Q: How does a nanobody hold a patch that is mostly greasy and rich in methionine, yet also carries an acidic side chain and a stretch of backbone open to hydrogen bonds? The target is a FeoA domain protein from Clostridium.
Target: MFANLSMNKLRKSKNMSESKNRLPVHKFGVNLTEIEVGKSAKVRELQGNTILIKMLKSMGIIPDTIIIKKSAILAEGPIVIEKGPMQFAVGYEMARNIIVDPI
Starting nanobody: QVQLQESGGGLVQAGGSLRLSCAASGRSISTYNVGWYRQAPGKERELVATIFYNGNTYYADSVRGRFTIARDNAKNTVYLQMNSLNPEDTAVYYCNAFPGVGSGEIAAVYWGQGTQVTVSS

Here is the predicted structure of the unmutated complex.
């Protein structure tokens, strides 16, 4: 639905570099920056510091929540997600801390 | 916290022009990303154009060269100038806005109610 087109090529290249340098090894999930625009996913785990986790939880983004990735227009810019009837713009570093299971 | 109201829609003949307005109240949107979307009957809502917080713009291929998005911060308004309209541009046009969030931030996305654009052949 959102502008999902022009950044797909660049995302693959950047994801490989950034994943290698920043993510802990997780056997069962990827972070929100690593799924395709348009995909639904279930939140598995929130990583990061206490402030970041509190912010996500205050918006209703908690384990087992279903979200849809709606857009990621700018390289390493905000990612728009849909959660129920609401949409949120999630900063890139915050998105890296949302571990999801693609559906 | 932010309310958006679209205006400027209407009936226009093919080849004509319209200017849509997305007026914001409640908070300044001068540093927000603002997008225009459209939804034709029976179709999914699609992105048309975006003006980002830093002033850069994006246009869907179907409108590139015909539509121009612009920001007027003094009026807290984002415009979509639509030229060389054709019947395939007929749709309800919506705007949305969300702040330029830092990498460790999250914010809600706000939507307007929409304005109808009808292009007759």
């Amino acid at each position: 639905m959102f502008a999902n087109l022009s950044m797909n090529k660049l995302r693959k290249s950047k994801n490989m570099s950034e994943s290698k340098n920043r993510l802990p090894v997780h056997k069962f999930g990827v972070n929100l920056t690593e799924i395709e625009v348009g995909k639904s996913a279930k939140v598995r785990e929130l990583q990061g510091n206490t402030i970041l986790i509190k912010m996500l939880k205050s918006m209703g983004i908690i384990p087992d929540t279903i979200i849809i990735k709606k857009s990621a227009i700018l390289a390493e810019g905000p990612i728009v997600i849909e959660k129920g009837p609401m949409q949120f713009a999630v900063g890139y570093e915050m998105a890296r801390n949302i571990i999801v299971d693609p559906i | 916290q932010v309310q958006l109201q679209e205006s400027g829609g209407g009936l226009v003949q093919a080849g004509g022009s319209l200017r849509l307005s997305c007026a914001a109240s409640g908070r300044s949107i001068s540093t927000y990303n603002v997008g225009w979307y459209r939804q034709a009957p029976g179709k999914e809502r699609e992105l048309v154009a975006t003006i980002f917080y830093n002033g850069n713009t994006y246009y869907a291929d179907s409108v590139r060269g015909r539509f121009t998005i612009a920001r007027d911060n003094a009026k807290n308004t984002v415009y979509l100038q639509m030229n060389s309209l054709n019947p395939e541009d007929t749709a309800v046009y919506y705007c949305n806005a969300f702040p330029g969030v830092g990498s460790g931030e999250i914010a809600a996305v706000y939507w307007g109610q929409g304005t109808q654009v009808t292009v007759s052949s």

A: It has to cover nonpolar side chains with nonpolar ones while giving the polar backbone partners of its own. On the target, L52, M55, M59, I73, L74, P78, V80, F88 and V90 offer greasy surface, E93 adds a negative charge, and the backbone between Q87 and M94 can hydrogen-bond. The starting nanobody answers mainly with CDR3, from F98 to V109. F52 in CDR2 and the framework residues L47 and W111 add to the edges. Numbering is sequential along each chain. Nothing here has been measured: structures and outcomes alike are computed. Each variant is compared with the parent sequence, the best so far, and replaces it only if predicted to be better.

Q: Take F98E and S103T together, both in CDR3. The binder's F98 packs against the target's P78, V80 and A89. S103 makes backbone hydrogen bonds with the target's Y92, E93 and M94, and also rests on E93. Does the binder bind the target better with these swaps?

A: No, much worse, by prediction. The model finds no trustworthy placement for this variant, so the new residues have no contacts to read. E98 probably hurts by bringing a negative charge to a nonpolar patch, but T103 arrives with it and its share is unknown.

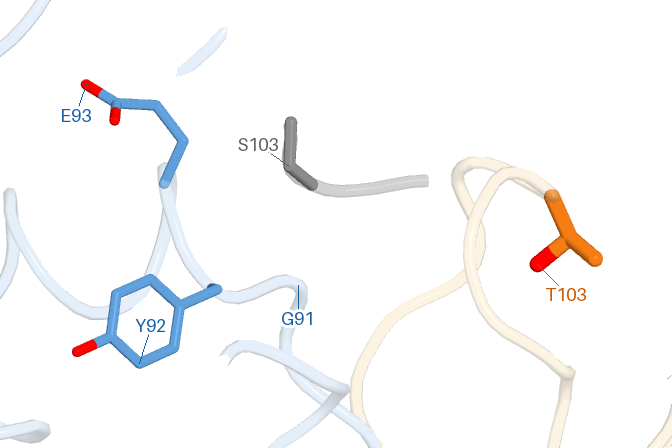
Close-up of S103T laid onto the earlier design's pose, with the old side chain gray, the new one orange and the target's G91, Y92 and E93 blue. Only one of the repeated predictions is pictured each time, with dashes for its possible hydrogen bonds; some don't hold up in repeat predictions, and the text doesn't count them.

Q: Now S103H with I106L. S103 has the contacts just described, and I106, deeper in CDR3, packs on the target's M59, F88, V90 and M94. Is this variant predicted to bind more tightly or more loosely than the parent sequence does?

A: Far more loosely, on the computed ranking. Again the pose can't be relied on, so no new contacts can be described. Leucine is as greasy as isoleucine but shaped differently, which may spoil the fit; the larger histidine is an equally open suspect.

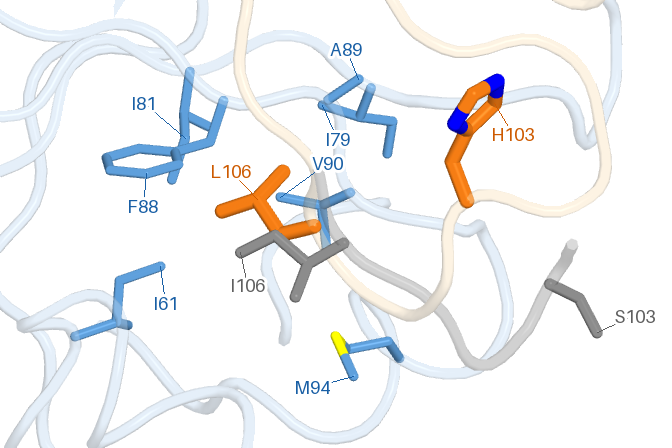
Close-up of S103H and I106L laid onto the earlier design's pose, with the target's I61, I79, I81, F88, A89, V90 and M94.

Q: Next, F52M in CDR2 with A108P near the end of CDR3. F52 packs on the target's I73 and L74, while A108 only grazes Q87 and F88. Do these swaps make this a better binder?

A: Yes, a better one, as modelled. M52 keeps L74 but lets go of I73, and P108 touches as lightly as alanine did. Two unchanged CDR2 residues make up the difference: T50 now packs on I73 and Y58 on L74. Methionine's slimmer side chain may leave room for them, though the swaps aren't tested apart. Both are carried forward.

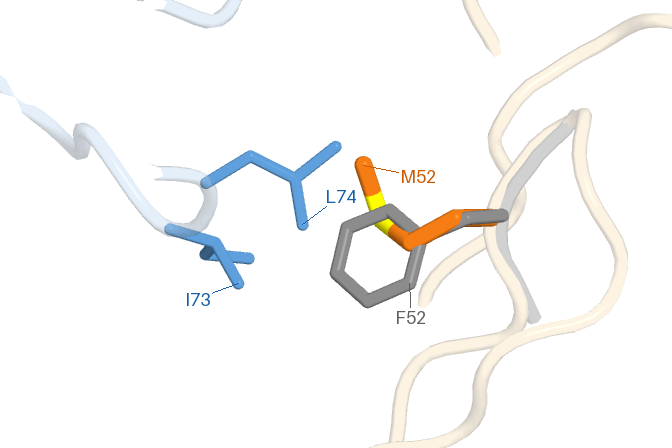
Close-up of F52M, with the target's I73 and L74.

Q: The parent sequence now has M52 and P108. Try I106P with P108A, which puts the original alanine back. I106 still packs on the target's M59, F88, V90 and M94, and P108 grazes Q87 and F88. Does the binder bind the target better this way?

A: No, far worse, the predictions say. No dependable pose emerges. A108 was already present in the starting design, so suspicion leans toward P106: proline is rigid and a poor stand-in for isoleucine's flexible side chain. That remains an inference, since both positions change.

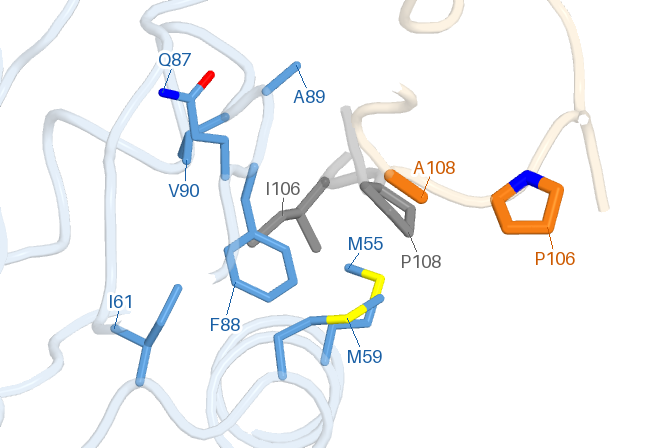
Close-up of I106P and P108A laid onto the earlier design's pose, with the target's M55, M59, I61, Q87, F88, A89 and V90.

Q: What about G104K with I106A? G104, in the middle of CDR3, just grazes the target's M55 and M94; I106 has its usual greasy contacts. Is the variant expected to bind more tightly or more loosely than the parent sequence?

A: Neither; it is predicted to bind about as well. K104 still touches only lightly, now reaching E93 too. A106 keeps M59 and V90 but loses F88 and M94. Lysine's positive charge near E93 may offset the smaller alanine, but the contacts don't settle it. The parent sequence stays.

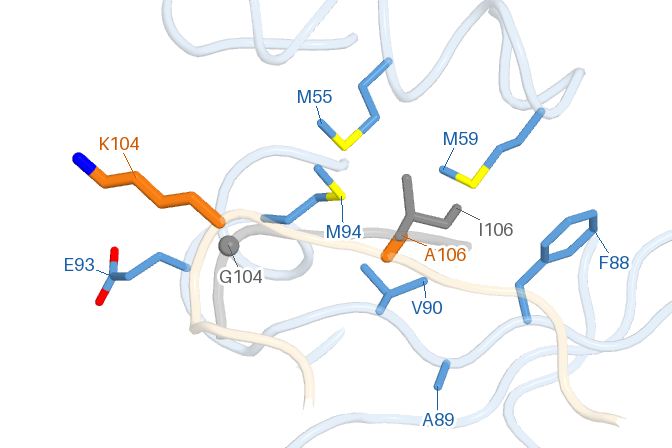
Close-up of G104K and I106A, with the target's M55, M59, F88, A89, V90, E93 and M94.

Q: Consider S103P with G104F. S103 hydrogen-bonds through its backbone to the target's Y92, E93 and M94 and rests on E93; G104 grazes M55 and M94. Do these swaps make a better binder?

A: Yes, a better one, by prediction. P103 keeps every contact that serine had. F104 packs on the target's L52 and E93, where glycine had no side chain to offer. The added aromatic, nonpolar surface is a plausible reason, though the pair came in together. Both swaps are carried forward.

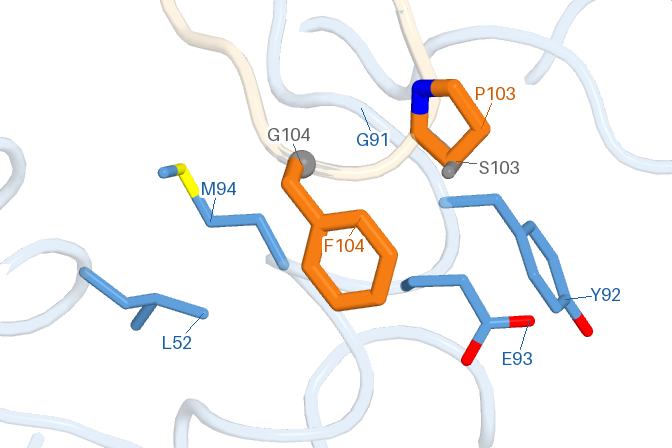
Close-up of S103P and G104F, with the target's L52, G91, Y92, E93 and M94.

Q: With P103 and F104 in the parent sequence, try N56R in CDR2 and V101L in CDR3. N56 has no steady contact with the target, and V101 packs on P78. Does the binder bind the target better with them?

A: Yes, better, as computed. R56 still finds no steady contact. L101 moves off P78 and packs on the target's A89 and V90 instead. Leucine's larger nonpolar side chain may explain the gain, but R56 can't be ruled out as a contributor. Both are carried forward.

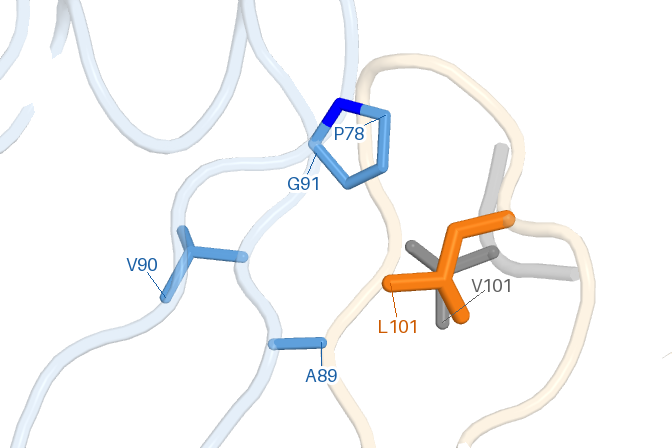
Close-up of V101L, with the target's P78, A89, V90 and G91.

Q: Now R56Y with A107L. R56 touches nothing steadily, while A107, in CDR3, makes a backbone hydrogen bond with the target's A89. Does the model have this variant binding more tightly or more loosely than the parent sequence?

A: More loosely, it predicts. Yet Y56 gains I73 and L74, L107 keeps the backbone bond, M52 adds I73 and L101 adds P78. The only listed loss is V109's contact with V80. The contacts don't explain the result; leucine's extra bulk at 107 is one possibility. The parent sequence stands.

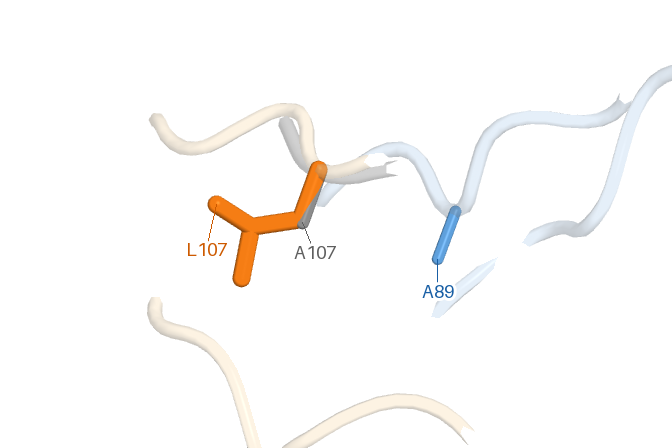
Close-up of A107L, with the target's A89.

Q: Then Y58G with F98Y. Y58, in CDR2, packs on the target's I73 and L74, and F98 on P78, V80 and A89. Do these swaps make this a better binder?

A: No, a far worse one, on the predictions. G58 merely skims I73 and L74. Y98 holds P78 and A89 but loses V80, as does the unchanged V109. Glycine gives up a whole aromatic side chain over a greasy pair, which probably costs binding, though F98Y may share the blame.

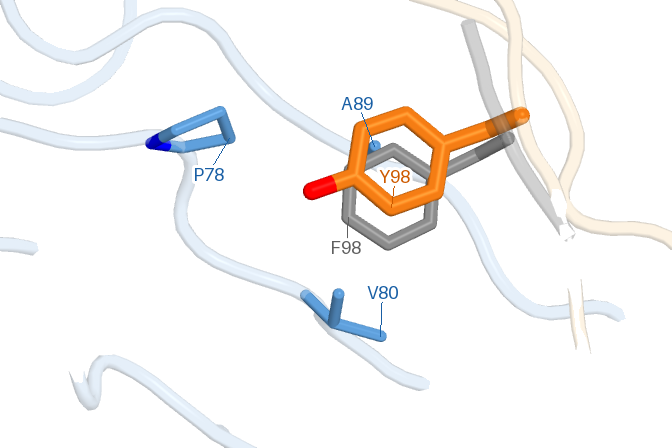
Close-up of F98Y, with the target's P78, V80 and A89.

Q: Try M52W with P103K. M52 packs on the target's L74; P103 keeps its backbone bonds to Y92, E93 and M94 and its contact with E93. Does the binder bind the target better with these?

A: No, about the same, by prediction. W52 covers both I73 and L74, and K103 reproduces all of proline's contacts. Position 103 seems to work largely through its backbone, which may be why such a different side chain changes little. The parent sequence is kept.

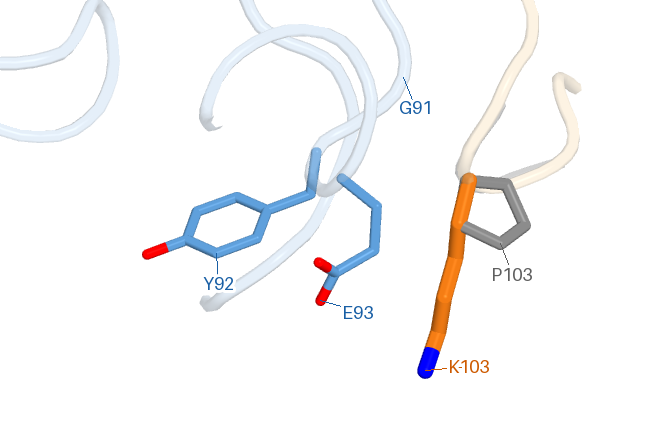
Close-up of P103K, with the target's G91, Y92 and E93.

Q: And P103S with P108L? This returns serine to 103, where the proline has the contacts just listed. P108 lightly touches the target's M59, Q87 and F88. Is tighter or looser binding predicted, relative to the parent sequence?

A: Neither; the two are modelled as about equal. S103 keeps the same backbone bonds and its contact with E93. L108 packs more firmly, on M86 and F88, without a predicted gain. This again fits a backbone role at 103, while the extra greasy contact at 108 appears to add little.

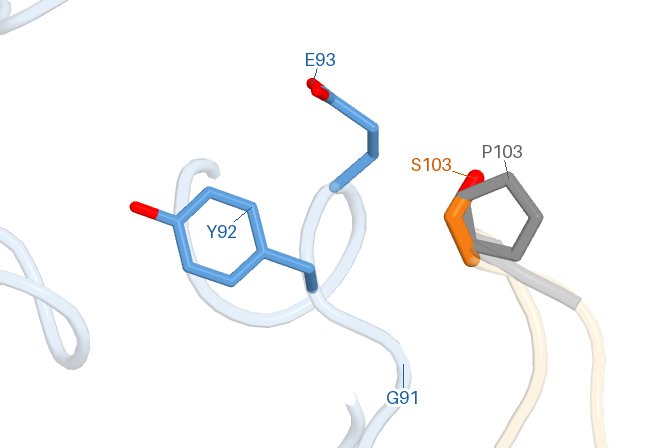
Close-up of P103S, with the target's G91, Y92 and E93.

Q: Take E105N and V109N, both in CDR3. E105 makes a backbone hydrogen bond with the target's G91. V109 packs on V80, Q87, F88 and A89 and has a backbone bond with Q87. Do these swaps make a better binder?

A: No, a much worse one, as computed. The model can't place the variant with confidence, so what either asparagine touches is unknown. N109 likely does harm by setting a polar side chain against largely nonpolar surroundings; N105's part can't be separated from it.

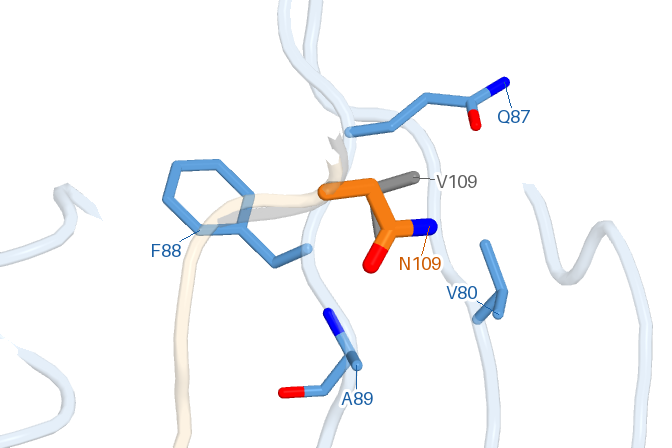
Close-up of V109N, with the target's V80, Q87, F88 and A89.

Q: Now F98L with I106L. F98 packs on the target's P78, V80 and A89. In the current parent sequence I106 reaches M55 as well as M59, F88, V90 and M94. Does the binder bind the target better with two leucines?

A: No, far worse, the predictions say. L98 keeps only A89, and L106 loses F88 and V90. L101 picks up P78, but M52 drops L74. Leucine lacks phenylalanine's broad aromatic ring, a likely handicap at 98, though the change at 106 is tangled up with it.

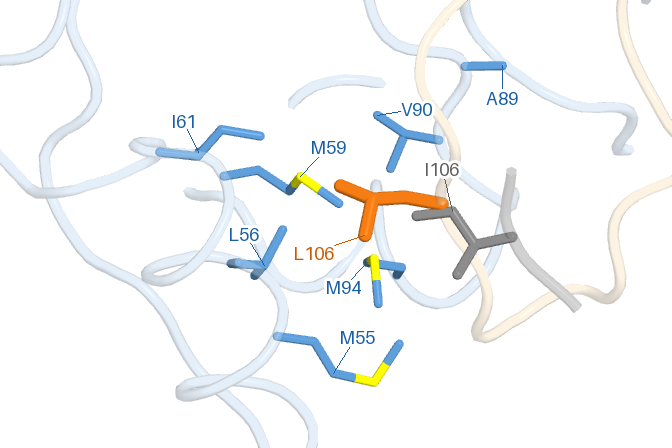
Close-up of I106L, the old binder laid onto the new pose, with the target's M55, L56, M59, I61, A89, V90 and M94.

Q: Pair I106L with Y58S instead. Y58 packs on the target's I73 and L74, and I106 has the five contacts just named. Is this variant predicted to bind more tightly or more loosely than the parent sequence?

A: More loosely, by prediction. S58 has no steady contact, and L106 keeps only M59 and M94. M52 gains I73, which evidently isn't enough. Serine is small and polar, so it probably leaves the greasy I73 and L74 poorly covered; leucine at 106 may add to the loss.

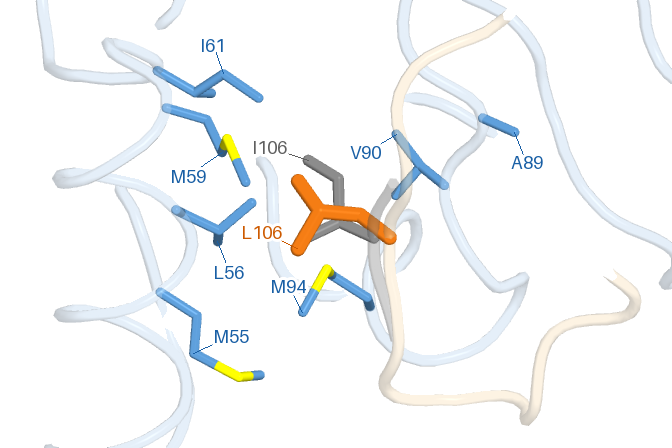
Close-up of I106L, with the target's M55, L56, M59, I61, A89, V90 and M94.

Q: F98Y returns, this time with E105D. F98 packs on the target's P78, V80 and A89, and E105's backbone bonds with G91. Do these swaps make this a better binder?

A: No, it's no different, on the computed ranking. Y98 holds all three contacts and D105 keeps the backbone bond. Tyrosine preserves the aromatic ring, which may be what matters at 98. That also shifts suspicion for the Y58G and F98Y variant toward the loss of Y58.

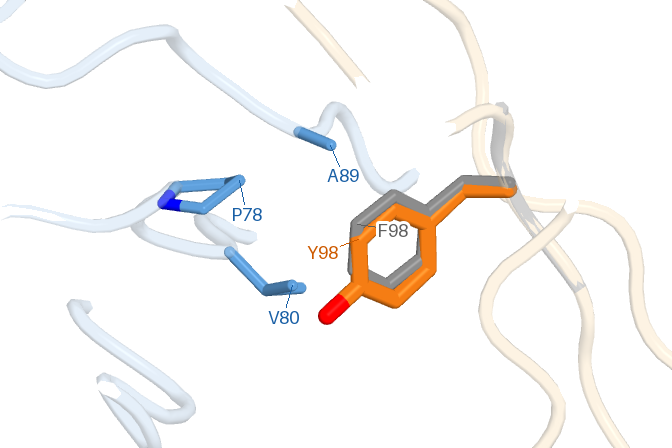
Close-up of F98Y, with the target's P78, V80 and A89.

Q: Next, F104K with V109F. F104 packs on the target's L52 and E93; V109 packs on V80, Q87, F88 and A89 and has its backbone bond with Q87. Does the binder bind the target better with these swaps?

A: No, far worse, as modelled. K104 only grazes M55, E93 and M94 and loses L52. F109 keeps all of valine's contacts, while the unchanged F98 loses V80. Losing a nonpolar ring at 104 is a likely cost, but the bulk of F109 could matter as much.

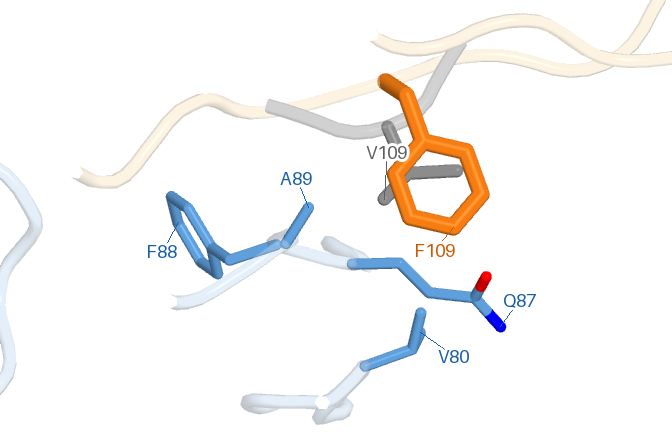
Close-up of V109F, with the target's V80, Q87, F88 and A89.

Q: Try L101V with I106P. L101 packs on the target's A89 and V90, and I106 on M55, M59, F88, V90 and M94. Would tighter or looser binding be expected than with the parent sequence?

A: Much looser, by prediction. V101 goes back to P78. P106 keeps the three methionines but loses F88 and V90, and F104 lets go of L52. V101 belonged to earlier parent sequences, so the rigid proline is again the stronger suspect, though not an isolated one.

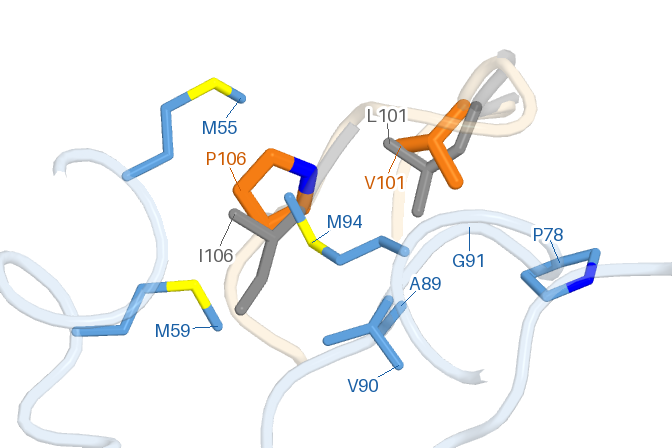
Close-up of L101V and I106P, with the target's M55, M59, P78, A89, V90, G91 and M94.

Q: Now N33I in CDR1 with F98L. N33 barely reaches the target's P78, and F98 packs on P78, V80 and A89. Do these swaps make a better binder?

A: No, a far worse one, the model predicts. I33 has no steady contact, and L98 again holds only A89. The missing aromatic ring at 98 is the likelier cause, since N33 contributed so little, but the two changes aren't separated.

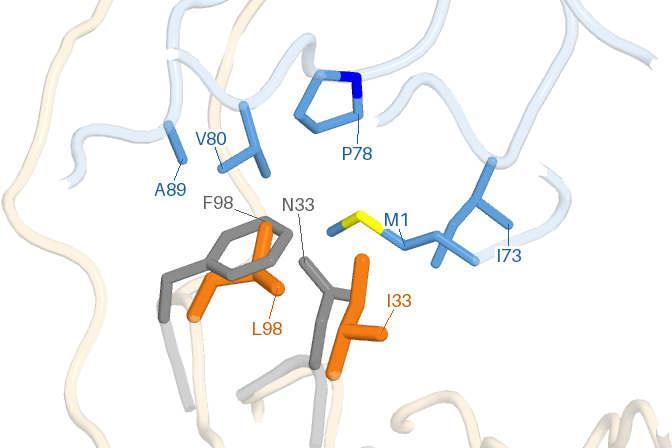
Close-up of N33I and F98L, with the target's M1, I73, P78, V80 and A89.

Q: Consider Y58G with P108H. Y58 packs on the target's I73 and L74; P108 lightly touches M59, Q87 and F88. Does the binder bind the target better with them?

A: No, worse, by prediction. G58 just skims I73 and L74. H108 packs on M59, M86 and F88, M52 reaches P78, and R56 packs on L74 while its side chain hydrogen-bonds to the backbone of A75. V109 loses V80. These gains apparently don't replace the large aromatic side chain lost at 58.

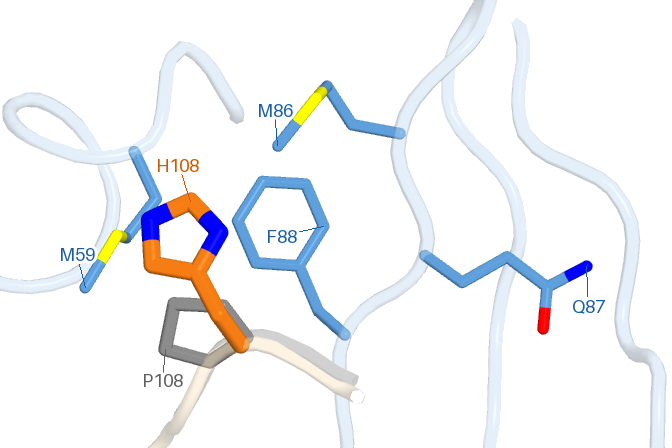
Close-up of P108H, with the target's M59, M86, Q87 and F88.

Q: Which sequence stands at the end?

A: The parent sequence that took on N56R and V101L. It differs from the start by F52M, N56R, V101L, S103P, G104F and A108P, and is predicted to bind far better than the start.
Final nanobody: QVQLQESGGGLVQAGGSLRLSCAASGRSISTYNVGWYRQAPGKERELVATIMYNGRTYYADSVRGRFTIARDNAKNTVYLQMNSLNPEDTAVYYCNAFPGLGPFEIAPVYWGQGTQVTVSS

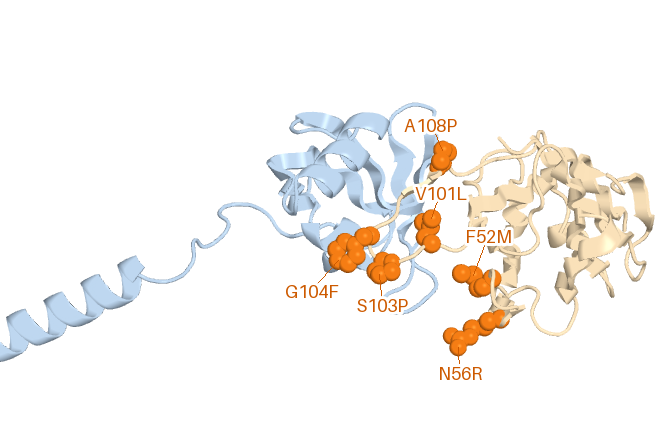
The whole final complex, target pale blue and binder pale orange, with the side chains that differ from the start as orange spheres.

Q: So what does this target want from a binder?

A: The predictions favor a greasy CDR3 held in place by backbone hydrogen bonds. Position 98 wants an aromatic ring against the target's P78, V80 and A89: tyrosine can stand in for phenylalanine, while leucine and glutamate appear only in variants that fare far worse. Position 106 suits isoleucine. Leucine and proline lose in every pairing tried, yet alanine holds level beside G104K, so lost contact alone can't be the rule.

Valine looks best kept at 109, since asparagine and phenylalanine both accompany large losses. Phenylalanine at 104 and leucine at 101 arrive with gains, each alongside another swap. In CDR2, Y58 should stay over I73 and L74, as glycine and serine there always go with weaker predicted binding; methionine or tryptophan serves at 52.

Backbone bonds matter at 103, 105, 107 and 109. Position 103 accepts serine, proline or lysine, and 105 accepts aspartate. Position 108 gives no clear lesson. What to avoid is charge at 98, polar asparagine at 109, proline at 106 and a small residue at 58, bearing in mind that every swap was tested with a partner.